# Shaping a minibinder against a TfoX family protein

The starting design was a 67-residue minibinder with three helices, and it had no well-defined position on its target, a TfoX family protein from Neisseriales.

Target sequence: MSRDNGFKEYILNDVLVHLGNIRARAMFSGYGIYWHDAFVALIAEGELYAKANADLKVKYSALGCHPFSYAKSDGKITEMNYMSVDEASLEDPRMIKARFEEALDVALQAPKKPSRKINKKPKLK

Starting binder: NLSKKLFSKKFIRKLLKRLVKNFDDEEFANDVFDFLDDMIDSNPDGISLSEVLKRLKELAKEYKAEQ

The two are predicted to dock like this:
Amino acid sequence: MSRDNGFKEYILNDVLVHLGNIRARAMFSGYGIYWHDAFVALIAEGELYAKANADLKVKYSALGCHPFSYAKSDGKITEMNYMSVDEASLEDPRMIKARFEEALDVALQAPKKPSRKINKKPKLK
Amino acid sequence: NLSKKLFSKKFIRKLLKRLVKNFDDEEFANDVFDFLDDMIDSNPDGISLSEVLKRLKELAKEYKAEQ
Repeated sequence: MSRDNGFKEYILNDVLVHLGNIRARAMFSGYGIYWHDAFVALIAEGELYAKANADLKVKYSALGCHPFSYAKSDGKITEMNYMSVDEASLEDPRMIKARFEEALDVALQAPKKPSRKINKKPKLK
Repeated sequence: NLSKKLFSKKFIRKLLKRLVKNFDDEEFANDVFDFLDDMIDSNPDGISLSEVLKRLKELAKEYKAEQ
């Protein structure tokens, strides 16, 4: 799948070039972005969205960013916990790193902590 | 009406964990679980089983196409 491939390459090769341990996986006509194997961001419809808890959603909404949303099968809209990343942040390595560190914090402190079991590859005891 | 019935986050996570064990690719299974877990968390009132299964099928299809 190469949907948004040019934008994905821009994000991975130009915007995120200073961040080690970044990988992308095609998902839902876009990409999931993993940093240190944590799902921290996604690419959809030519935009980058970074993971955000409730406080960060308030912060970034006040700065003019918008959440990622999708339509469920019943037509209802679900707002996911990801907020768009502004162009200035995409062009400033310090800003984008700080944004991804916030997203990583959210991913590692998720309220349910349900993914630990699947992510324990070495827990093969 | 099972297709519209909302299930608790705990139940859906347990079911999802069983379903992803069918994948031979452990990294993909973990990635799918992480994304769908986020989707489940984004629905505080619960999510239908059919919606979760639909999204899982879409991810599996995209994985096959990426191979």

Every structure and outcome here came from computer prediction, and nothing was measured in a laboratory. Each variant was built from, and compared with, the best design so far, called the template. Residues belong to the binder unless identified as the target's.

## Helices 2 and 3 around target M27

Variant 1 combined F35V in helix 2 with Y63F in helix 3, and predicted binding was stronger. The binder now had a defined position, with V35 against target M27 and F39, and F63 against target R25 and M27. Valine may fit this nonpolar patch better than a bulky ring, while removing tyrosine's hydroxyl may avoid burying a polar group. Either could have mattered, and both entered the template.

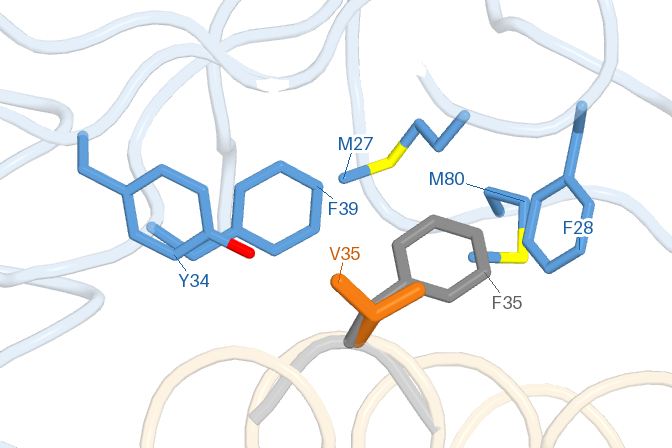
F35V beside target M27, Y34 and F39, with the old side chain gray, the new one orange and target residues blue. Here and below, any dashes link polar atoms that lie close in one sampled model; the text follows the consensus of the predictions, so the two can differ.

## Polar contacts along the helices and loops

With D38E in helix 2 and E62R in helix 3, variant 2 saw computed binding go down sharply. D38 had formed a salt bridge with target K51 and a hydrogen bond to target Y82. E62 had paired with target R3 and hydrogen-bonded to the target backbone at M27 and F28. The variant could not be placed reliably, perhaps because the longer E38 overshot its partners or R62 repelled target R3.

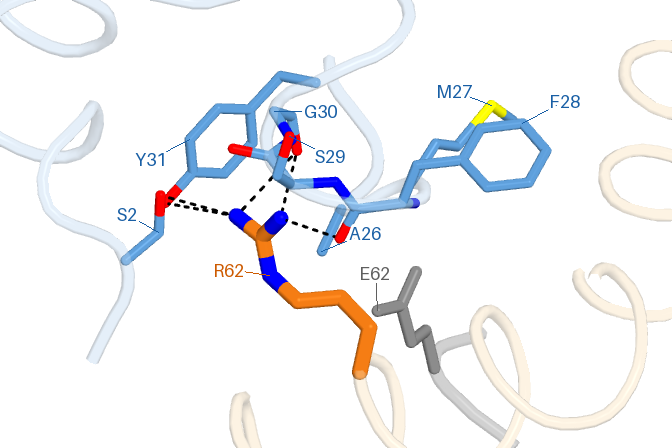
E62R near target A26, M27, F28 and S29.

Variant 3, N43R with E62Q, was predicted to diminish binding greatly. N43, in the loop after helix 2, had hydrogen-bonded to target K72 and T78. Arginine there would bring positive charge near that lysine, while glutamine at 62 cannot form a salt bridge. Either might explain why no clear binding arrangement remained.

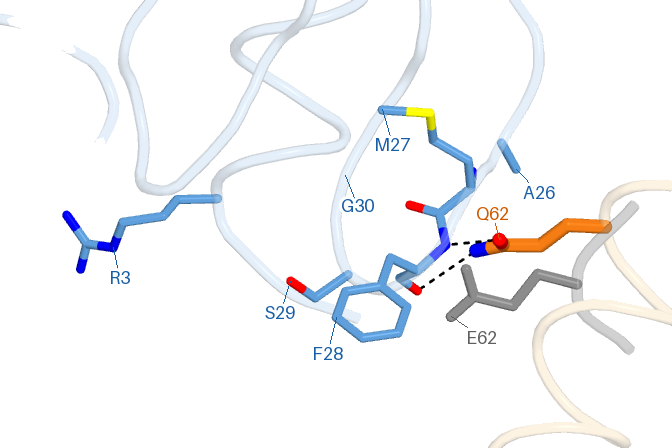
E62Q with target R3, M27 and F28.

S42E and E66K made up variant 4, whose predicted binding was much weaker. S42 in helix 2 had rested against target M80, and E66 in the tail had formed a salt bridge with target R25 and a hydrogen bond to the backbone of target A26. The binder's position became uncertain, plausibly through charge reversal beside the arginine or a larger, charged group beside the methionine.

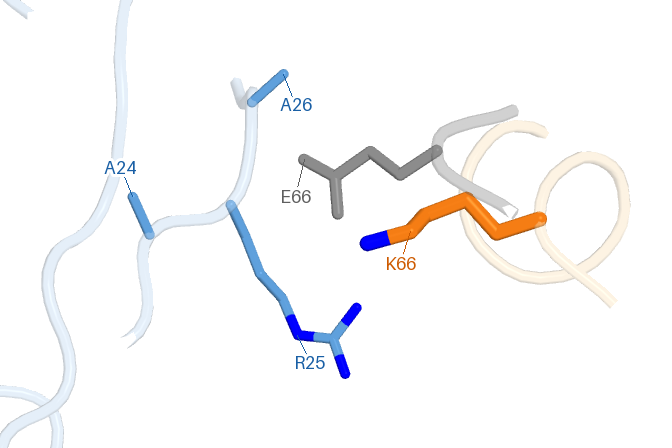
E66K, overlaid on the template's pose, beside target A24, R25 and A26.

Variant 5 paired F33R with E62R and badly underperformed in silico. F33 in helix 2 had lain against target K113 and P114. Both new arginines would face positive target residues, K113 and R3, so repulsion could account for the loss of a settled complex.

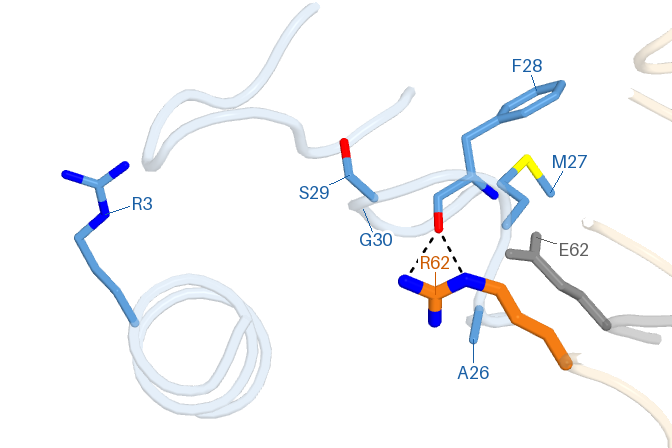
E62R among target R3, M27 and F28.

In variant 6, D38L and E66Y were predicted to be very harmful. Neither replacement could keep its predecessor's salt bridge, to target K51 and R25 respectively, and no dependable placement emerged. Extra hydrophobic surface apparently did not make up for the missing charges.

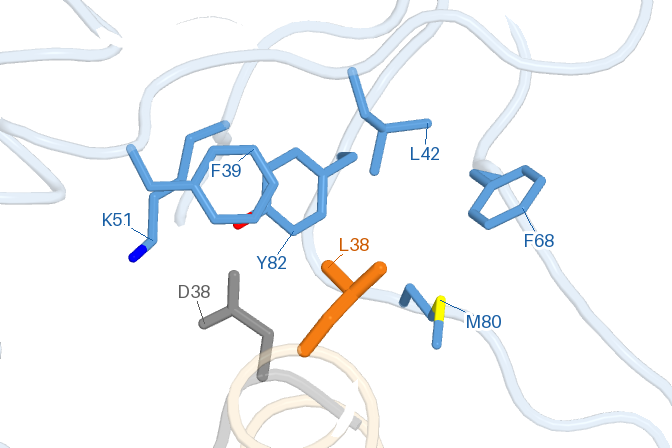
D38L beside target F39, K51 and Y82.

## The edges near target R23 and K72

Variant 7 introduced E27Q and F33Y, both in helix 2, and computed binding went up. E27 had formed salt bridges with target R23 and R25, but also sat near the negative target D37. Neutral Q27 still lay against target R23, and relief from repulsion may have outweighed the lost pairings. Y33 held no lasting target contact, while D38 lost touch with target F39 and E62 lost its hydrogen bond to the backbone of target M27. The contacts therefore explain the gain only partly. Both mutations were kept.

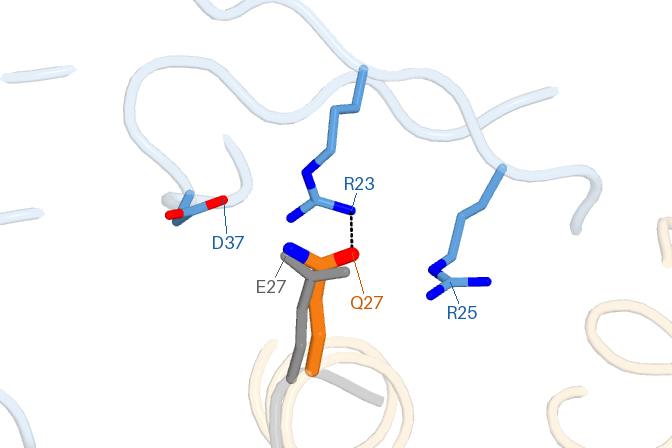
E27Q with target R23, R25 and D37.

N43S and E58Q, in variant 8, were predicted to boost binding. The shorter S43 only grazed target K72 and T78, where asparagine had made hydrogen bonds. Q58 in helix 3 leaned on target F28 as glutamate had, and E62 gained contact with that ring too. A neutral amide may suit an aromatic neighbor better than an acid does, though its effect was not isolated. This variant became the template.

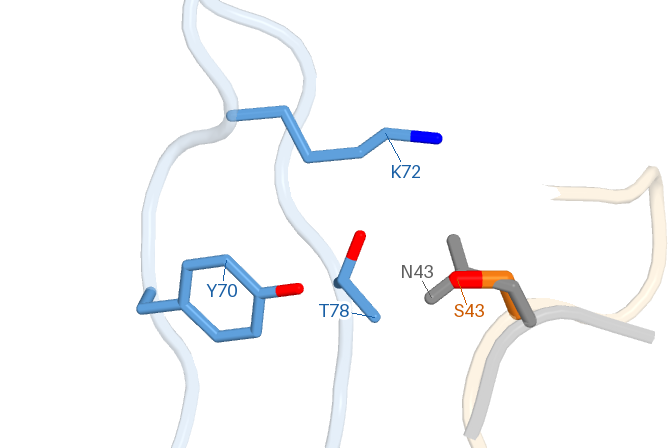
N43S near target Y70, K72 and T78.

## Helix 2 and the tail along the target's strands

Variant 9 restored two starting residues through Q27E and V35F, and predicted binding was far weaker. In the template, Q27 now hydrogen-bonded to target D37, and V35 nestled against target M27 and F39. An acid facing an acid, a ring crowding the valine's space, or both could explain why the binder lost its defined position.

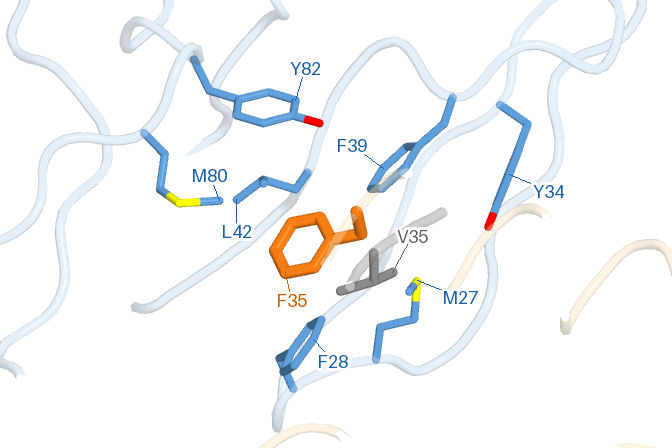
V35F among target M27, F28, Y34 and F39.

Computed binding went down steeply for variant 10, Q27I with E66L. These hydrocarbon side chains could supply neither the hydrogen bond to target D37 nor the salt bridge to target R25. The complex was left unresolved, suggesting that at least one of these sites needs a polar partner.

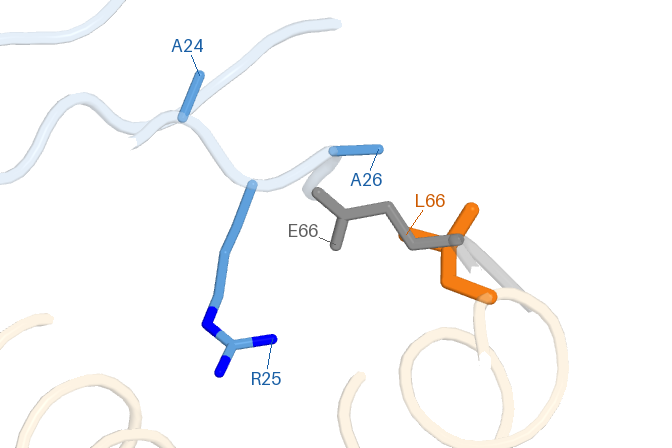
E66L, overlaid on the template's pose, near target A24, R25 and A26.

Variant 11 carried D38W and E62D, a combination predicted to be strongly harmful. Tryptophan would replace a compact acid that engaged target K51 and Y82 with a large neutral ring. Aspartate would keep the charge at 62 but shorten its reach toward target M27 and F28. With no trustworthy placement, this variant alone could not separate the two effects.

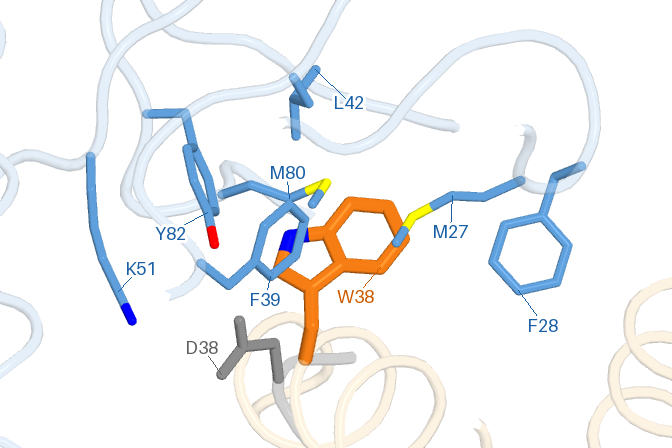
D38W beside target F39, K51, M80 and Y82.

Q27H and D38E, in variant 12, underperformed in silico by a wide margin. Histidine might not reproduce glutamine's hydrogen bond to target D37, and glutamate extends the acid facing target K51 and Y82 by a carbon. As in variant 2, the binder found no clear seat, hinting that length matters at 38 as well as charge.

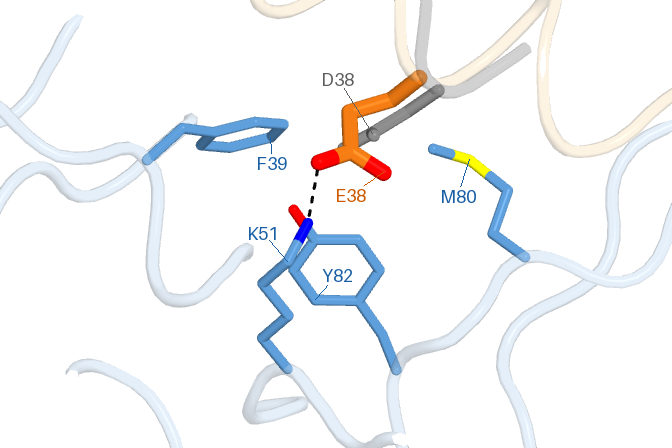
D38E with target F39, K51, M80 and Y82.

Variant 13 joined L16F in helix 1 with Q27E and was predicted to diminish binding substantially. E27 regained its salt bridges to target R23 and R25, along with its closeness to target D37, and Y33 picked up contact with target K113. Position 16 had no persistent target contact before or after. Repulsion from target D37 would fit variants 7 and 9 too, although F16 might have disturbed the binder's own fold. Added salt bridges did not guarantee a better prediction.

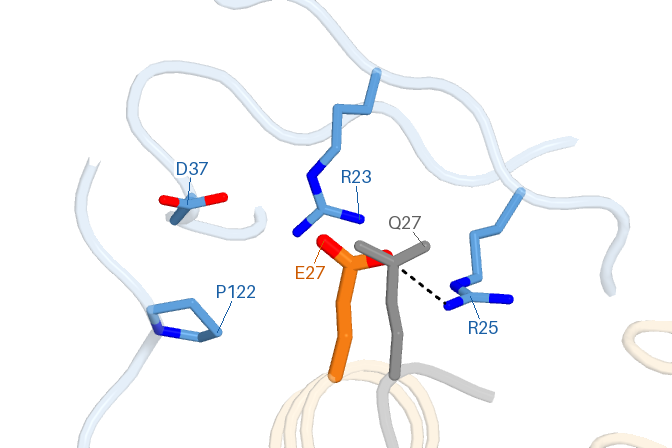
Q27E beside target R23, R25 and D37.

For variant 14, with D38Y and M39R in helix 2, predicted binding was much weaker. Tyrosine removed the charge that had paired with target K51, and arginine replaced a methionine lying against target F28 and Y70. A flexible nonpolar chain probably suits those rings better, but the variant's placement was too uncertain to show new contacts.

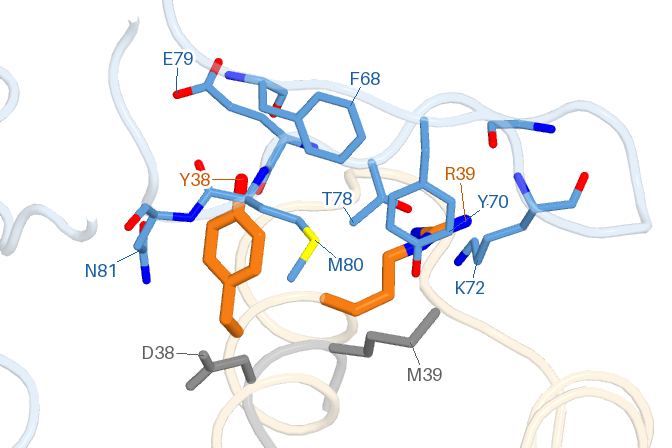
D38Y and M39R, overlaid on the template's pose, near target F68, Y70 and M80.

Variant 15 made Q27F and D31E, and computed binding fell a long way. D31 in helix 2 had formed salt bridges with target R23 and R25, and a backbone-mediated hydrogen bond with target Y34. Lengthening it may have upset that network, while F27 could not hydrogen-bond to target D37. No convincing arrangement remained.

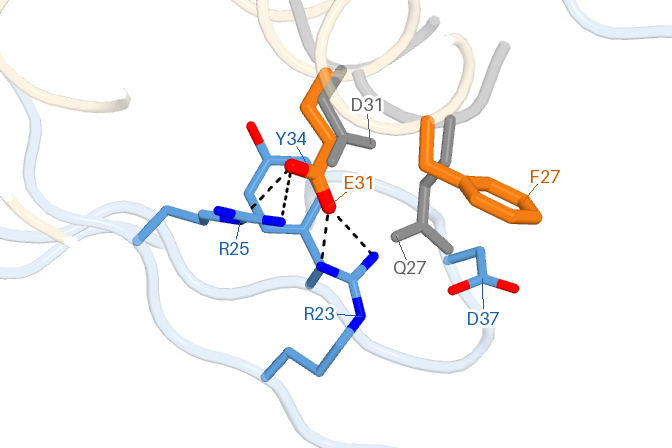
D31E and Q27F with target R23, R25, Y34 and D37.

## Helix 3 and the neighboring face of helix 2

K17R and E51R, in variant 16, were predicted to be highly harmful. K17 in helix 1 had made no sustained target contact, whereas E51 in helix 3 had lain against target K72 and hydrogen-bonded to the side chain and backbone of target S73. Charge reversal at 51 is thus the likelier, though unproven, reason that the binder's position became unclear.

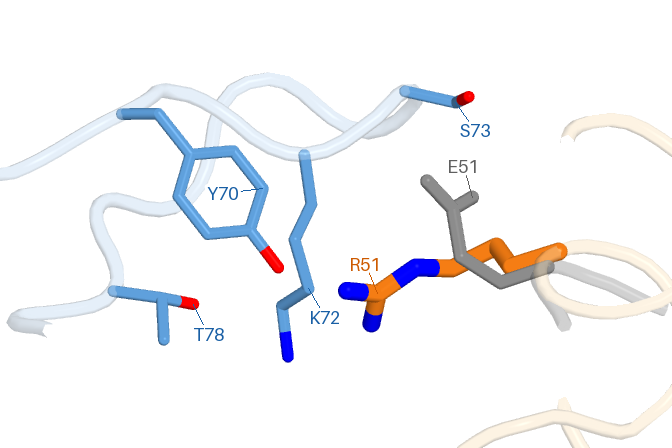
E51R, overlaid on the template's pose, beside target K72 and S73.

Variant 17, S42K with F63Y, greatly underperformed in silico. Lysine put a long charged chain where serine had met target M80, and tyrosine restored a hydroxyl to the ring that had covered target R25, A26 and M27. Like the starting design, which also had Y63, it lacked a defined position, although K42 could equally have been responsible.

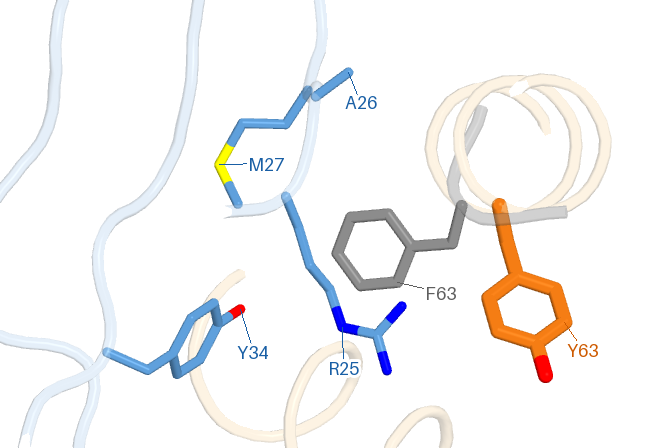
F63Y, overlaid on the template's pose, with target R25, A26 and M27.

With D31L and S42R, variant 18 had far weaker predicted binding. Leucine could not pair with target R23 and R25 as aspartate had, and arginine may have crowded target M80. The complex was poorly defined, as it had been whenever a larger, charged residue replaced S42, always alongside another mutation.

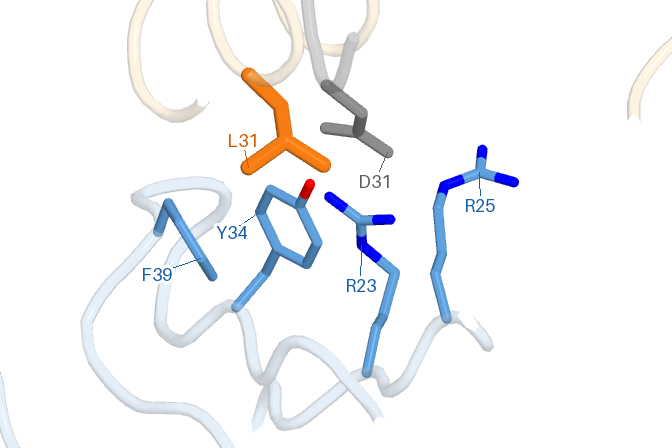
D31L, overlaid on the template's pose, near target R23, R25 and Y34.

Variant 19 combined K54Y and E62D in helix 3 and outperformed the template in silico. K54 had only brushed target S73, and Y54 made no lasting contact. The binder shifted, and D62 formed a salt bridge with target R3 while still touching target M27 and hydrogen-bonding to the backbone of target F28. Elsewhere, K17 met target P114, D34 paired with target K113, and S43 hydrogen-bonded to target K72. The gain may reflect this broader resettling, and it points to D38W as the likelier problem in variant 11. Both mutations were kept.

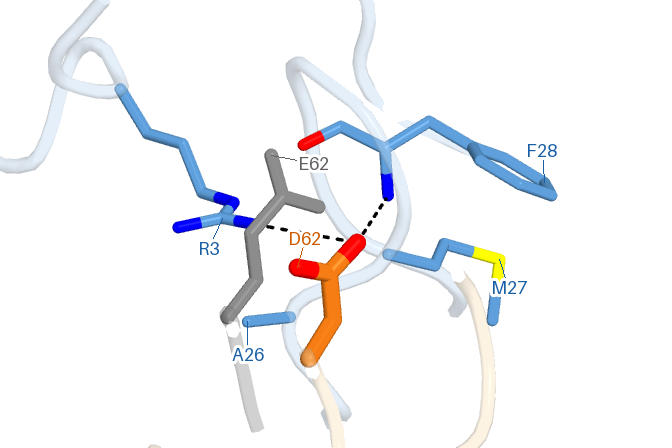
E62D beside target R3, A26, M27 and F28.

## The whole interface

Variant 19 was the best design overall, carrying E27Q, F33Y, F35V, N43S, K54Y, E58Q, E62D and Y63F. Its interface was modelled with confidence, and its predicted binding was far stronger than the starting design's.

Final binder: NLSKKLFSKKFIRKLLKRLVKNFDDEQFANDVYDVLDDMIDSSPDGISLSEVLYRLKQLAKDFKAEQ

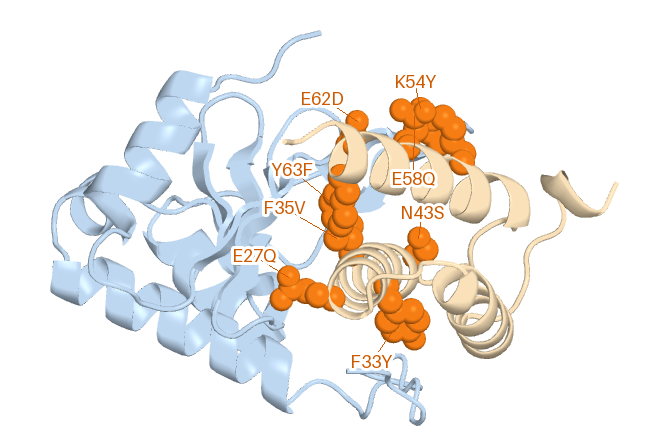
The final complex, with the target pale blue, the binder pale orange and side chains that differ from the start as orange spheres.

For this target, the predictions favor a nonpolar center supplied by helices 2 and 3: compact V35 against target M27 and F39, flexible M39 against target F28, Y70 and M80, and L59 and F63 around target M27. R55 and Q58 help cover target F28.

Around that center, they favor well-placed acids: short aspartates at 31, facing target R23 and R25, and at 38, facing target K51 and Y82; an acid at 62 near target R3; and glutamates at 51 and 66 that reach the target backbone. Neutral polar residues suit the edges, with glutamine at 27 beside target D37 and small serines at 42 and 43.

Because mutations came in pairs, each single-position preference remains an inference. Taken together, the predictions argue against reversing or removing those acidic charges, lengthening the aspartates at 31 and 38, adding bulk at 35 or 42, restoring the hydroxyl at 63, or placing an acid at 27, even when it offers salt bridges.